Designing a nanobody against a DUF429 domain-containing protein

The target is a DUF429 domain-containing protein, and its sequence here may represent a single domain: MLNHKPFVVVGVDLAGSPRRPTGVCVLYGIKALTHIAFTDEEILNPIHQTQPDIVPIDAPLSLPNRRKTIHDRSGEHLRDCDRELQKRGIRFFPVTLGPMRMLTERGIALKGKIEEMGYRTVECYPGGAQDVWGIPRQRRDIKGLWLGLKKLGVRGLTETMTGDELDAVTAALVGRWFLLGKGEMLGGEEGIVMPSDNRKSKT

The site combines a helix bearing N45, P46, H48, Q49 and T50, the adjoining Q51, and strands bearing V26, Y28, K31, L33, T34 and H35. Nearby lie target residues T160, M161 and E165.

The binder is a nanobody that starts from this sequence: QVQLQESGGGLVQPGGSLRLSCAASGSSVDEMLIGWYRQPPGKQREWVATIIPVGSLRYADSVKGRFAISRDNAKNTVYLQMNDLKPEDTAVYYCNALAPGSSSWGQGTQVTVSS

Numbering is sequential along each chain rather than by an antibody scheme. All structures and binding effects here come from computation, not measurement. Each step edits the template, meaning the best design so far, and is compared with it.

What do M32L, I52F and R58N do to the starting design? Predicted binding is weaker, so the template stays. Binder position 32, in CDR1, makes no lasting contact either way. In CDR2, F52 lies against target Y28 and T50 as isoleucine did. N58 keeps a hydrogen bond to the target T50 backbone but loses arginine's packing against T50 and Q51. Hydrogen bonds from binder Y59 to target Q51 and binder N96 to target Q49 also disappear. These losses may explain the drop.

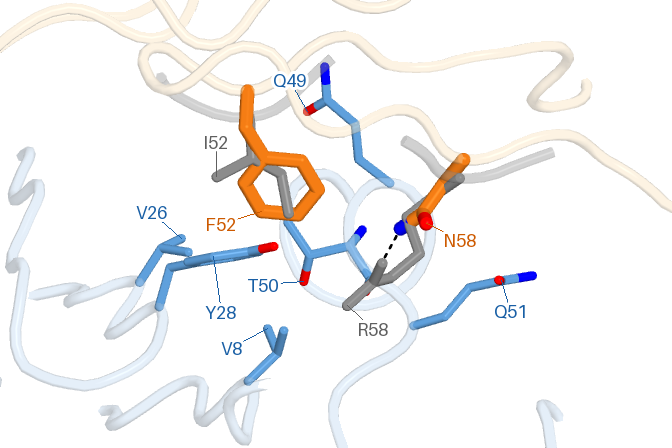
R58N and I52F near target Y28, T50 and Q51, with old side chains gray, new ones orange and target residues blue. Throughout, dashed lines are the polar contacts of just the one model drawn; a bond that most other predictions lack is treated as absent in the text.

How do T50L, R58Y and G101H fare? They rank far worse and are dropped. In the template, binder T50, R58 and G101 hydrogen-bond to the backbones of target Q49, T50 and T34, respectively. Leucine lacks threonine's hydroxyl, which could matter, but the variant cannot be placed reliably and the cause stays uncertain.

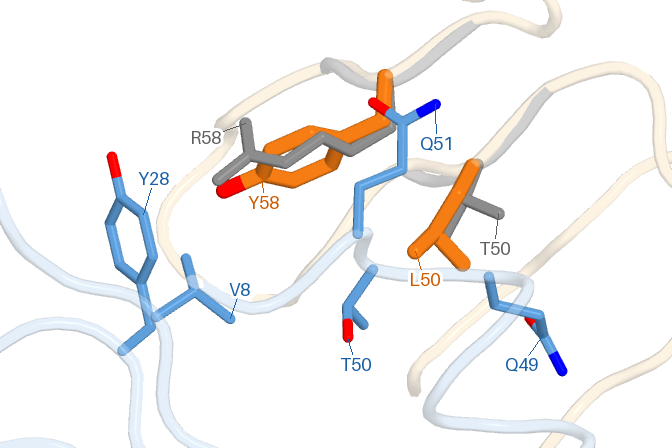
R58Y and T50L laid onto the template's pose, near target Q49, T50 and Q51.

What follows from Y59P, P100V and S102N? The calculation disfavors them, and the template is unchanged. Beforehand, the binder Y59 backbone bonds to target Q51, binder P100 rests on target L33, and S102 has no steady partner. Adding one proline and removing another may alter backbone shape, though no dependable complex emerges to confirm it.

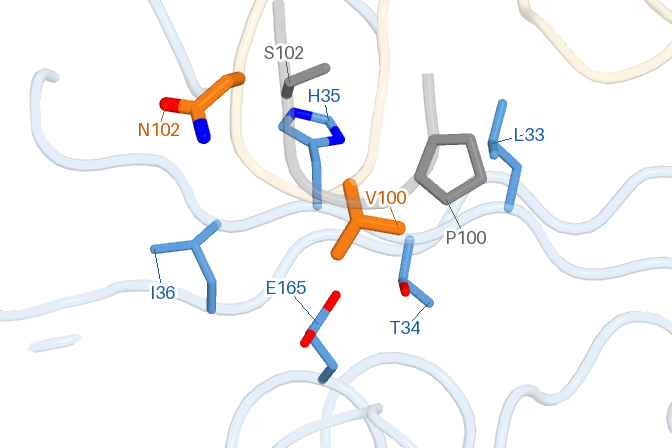
P100V and S102N laid onto the template's pose, near target L33, T34 and H35.

What happens with L33A, L98V and G101F? Predicted binding is much weaker, and none is kept. Binder L33 had touched target V26, Q49 and T50, and binder L98 target H35. Shortening both may leave gaps, while phenylalanine adds bulk beside target T34. Without a trustworthy pose, these remain guesses.

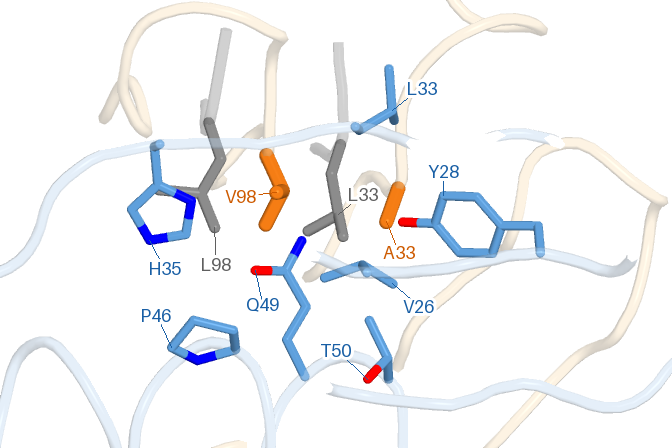
L33A and L98V near target V26, H35, Q49 and T50.

Where do L33I, G101R and S103N rank? They rank far better and form the new template. In CDR1, I33 retains leucine's contacts, adds target Y28 and L33, and bonds through its backbone to target Q49. In CDR3, R101 preserves the backbone pairing with target T34 while its long, positive side chain hydrogen-bonds to T160, lies along T160 and M161, and forms a salt bridge with E165. Binder N103 touches and hydrogen-bonds to target H35, where serine had no steady contact. The bond from binder Y59 to target Q51 is lost. The wider interface plausibly explains the gain, which belongs to the edits jointly.

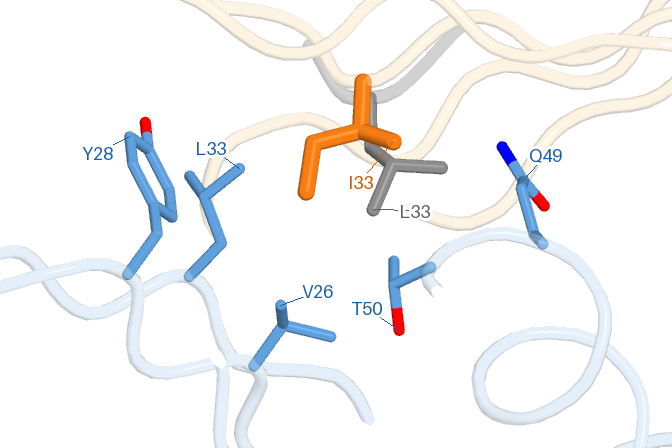
L33I among target V26, Y28, L33, Q49 and T50.

What does S56K do alone? It is predicted to destabilize the complex, so serine stays. In this template, S56 in CDR2 has no persistent contact, whereas lysine hydrogen-bonds to the target P6 backbone. The contacts do not explain the decline.

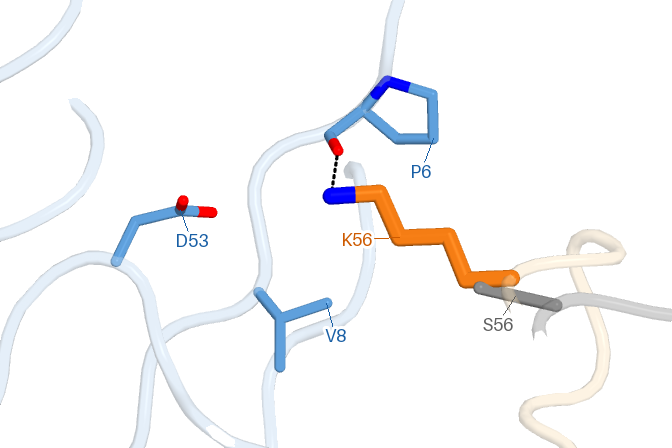
S56K near target P6, V8 and D53.

How does CDR3 respond to L98I and A99L? The pair is strongly disfavored by the calculation and discarded. Binder L98 had rested on target P46, with A99 just grazing target L33 and T34. The variant has no reliable placement, but there may be little room here for altered branching or extra bulk.

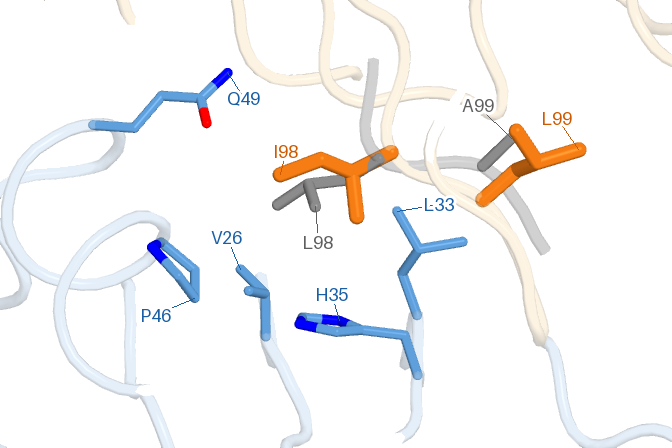
L98I and A99L near target L33, H35 and P46.

What if I52F is paired with R58K? Predicted binding is stronger, and both edits enter the template. F52 reaches target T50 as well as Y28, where isoleucine in this template met only Y28. K58 keeps arginine's contacts with target T50 and Q51 and adds a hydrogen bond to the Q51 backbone. Elsewhere, binder S56 bonds to target Y28, binder L98 meets target Q49, and binder S102 pairs backbones with target T34. I52F also appeared in the disfavored first step, so its surroundings seem to matter, and neither edit earns sole credit.

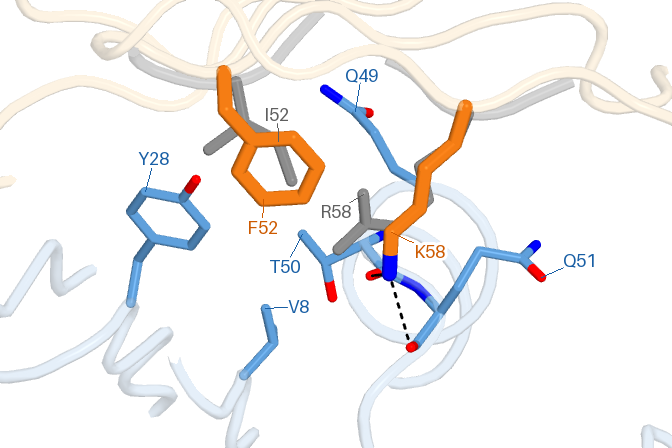
R58K and I52F near target Y28, T50 and Q51.

What is the effect of P53L? This CDR2 edit is predicted to stabilize the complex and is carried forward. Proline had no steady partner, while leucine lies against target Y28 and K31. Covering the tyrosine ring and lysine's hydrocarbon stem probably outweighs the losses: binder I33 leaves target V26, binder T50 stops packing against target Q49, and binder K58 loses its bond to target T50.

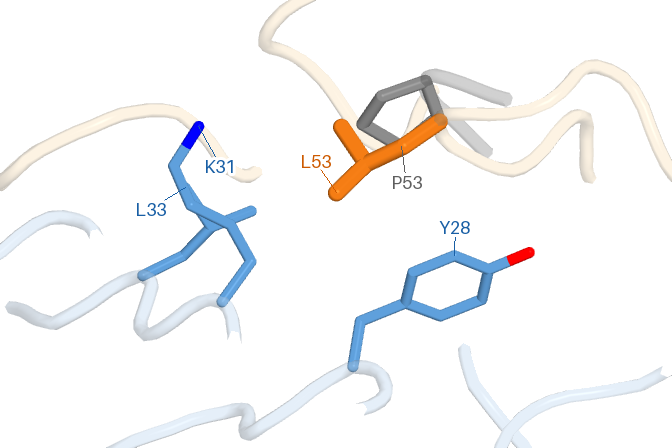
P53L near target Y28, K31 and L33.

How does G35R compare? It ranks far worse, and glycine remains. This CDR1 position only brushes target Q49 in the template. A long, charged side chain may crowd the target helix, although the variant's pose is too uncertain to tell.

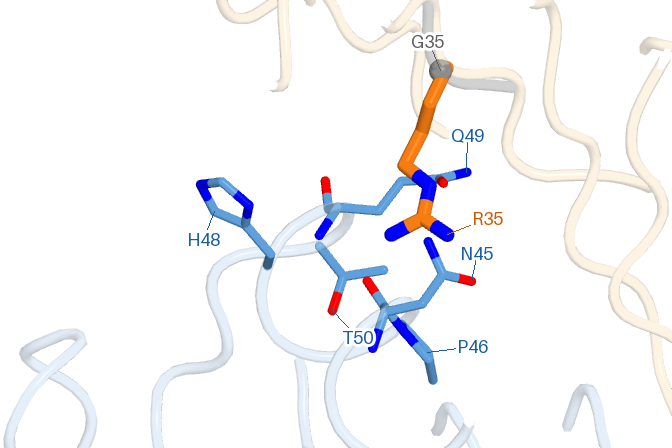
G35R laid onto the template's pose, near target N45, P46 and Q49.

What comes of R101K? Predicted binding is about the same, and the template keeps arginine. Lysine retains the bonds to the backbones of target T34 and T160 and the salt bridge with E165. It gives up the bond to the T160 side chain and packs against T160 instead of M161. Binder Y37 and W105 gain contact with target N45, and binder T50 packs against target Q49 again. Either long, positive side chain appears to serve.

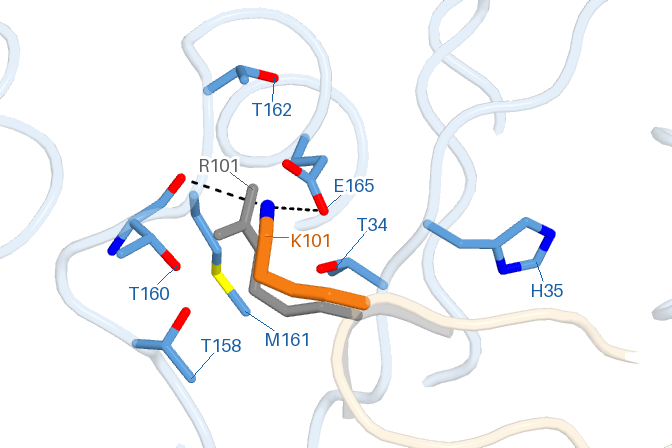
R101K near target T34, T160, M161 and E165.

What results from K58S, L98H and R101F? Predicted binding is far weaker, so the template stands. Binder K58 had only skimmed target T50 and Q51, but L98 packed against target P46 and Q49, and R101 paired with target E165. Histidine is more polar than leucine, and phenylalanine cannot form a salt bridge. Either could contribute, but no reliable complex is available to inspect.

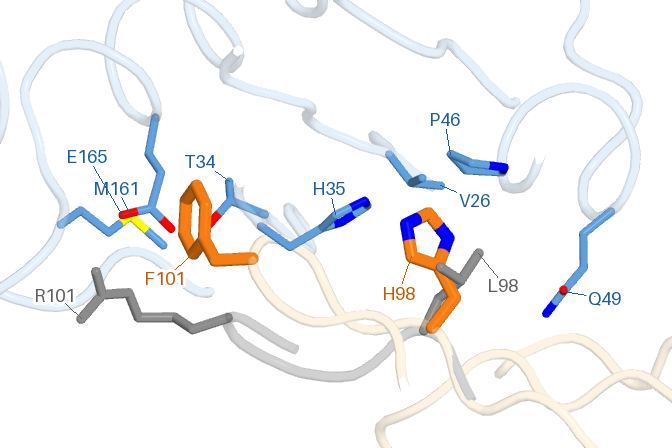
R101F and L98H laid onto the template's pose, near target P46, Q49, M161 and E165.

How does the calculation treat S102W? It strongly disfavors the edit, which is dropped. Serine's backbone bond to target T34 vanishes, and tryptophan makes only glancing contact with H35. The large ring probably disrupts the close backbone pairing, and contacts gained from binder T50 to target Q49 and binder K58 to target Q51 apparently cannot compensate.

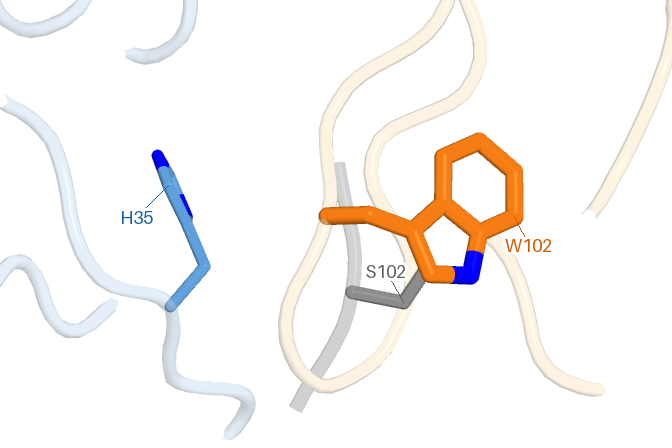
S102W beside target H35.

What about F52Y with A99V? This step ranks far worse and is set aside. Tyrosine adds a hydroxyl to the ring that lay against target Y28 and T50, and valine enlarges a residue beside target L33 and T34. No dependable pose results. Both steps that enlarge A99 fare badly, suggesting tight space, though neither isolates that edit.

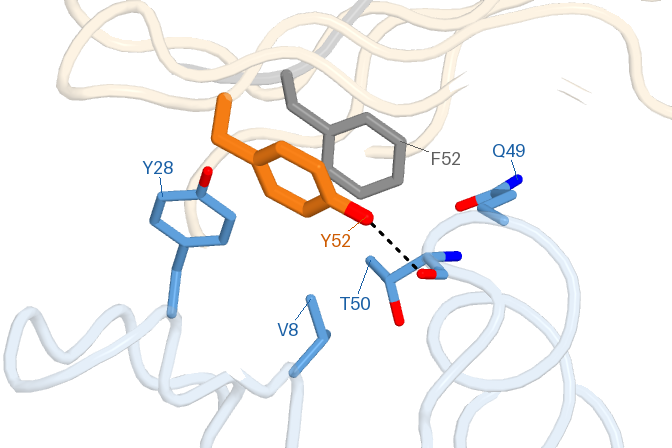
F52Y near target V8, Y28 and T50.

Where does R101L leave the design? Predicted binding is weaker, so arginine stays. Leucine keeps the backbone bond to target T34 and the packing against M161, and binder W105 gains contact with target N45. However, the bonds to target T160 and the E165 salt bridge are gone. Set beside lysine's result, this suggests that a positive, hydrogen-bonding tip matters here.

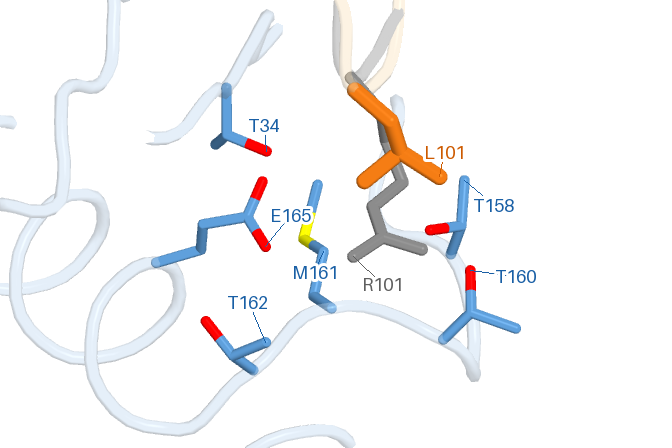
R101L near target T34, T160, M161 and E165.

What does S102T change? The ranking is essentially level, and serine is retained. Threonine preserves the backbone bond to target T34, while binder R101 gains packing against target E165 and binder W105 against target N45. Unlike tryptophan, it seems small enough to leave the pairing intact.

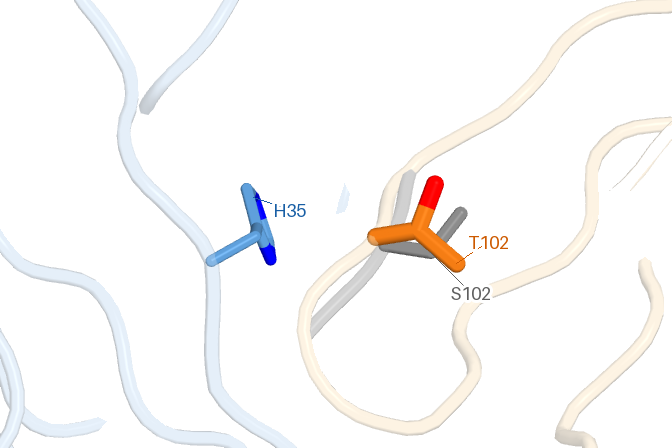
S102T beside target H35.

The best design overall carries L33I, I52F, P53L, R58K, G101R and S103N. It ranks far better than the start, and its interface is predicted with confidence.

Its sequence is: QVQLQESGGGLVQPGGSLRLSCAASGSSVDEMIIGWYRQPPGKQREWVATIFLVGSLKYADSVKGRFAISRDNAKNTVYLQMNDLKPEDTAVYYCNALAPRSNSWGQGTQVTVSS

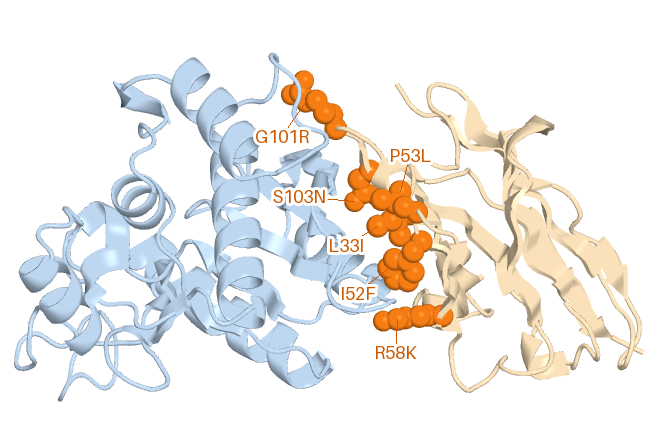
The whole final complex, with the target pale blue, the binder pale orange and side chains that differ from the start as orange spheres.

The predictions favor a binder that covers the target surface around Y28, L33 and T50 with hydrophobic side chains, here binder I33, F52, L53, V54 and P100. Of these, only L53 shows its benefit in an edit made alone. Along the target helix, binder Y37, T50 and N96 supply hydrogen bonds to Q49, while binder W47 packs against target H48 and Q51, and binder L98 against target P46 and Q49.

In CDR3, the predictions favor arginine or lysine at 101 to reach target T160 and E165, and a small serine or threonine at 102 to preserve backbone pairing with target T34. A polar asparagine at 103 hydrogen-bonds to target H35 and N45. They disfavor leucine at binder position 101, tryptophan at 102, arginine at 35 and lysine at 56. Enlarging A99 or replacing L98 also looks risky, although that evidence comes only from combined edits.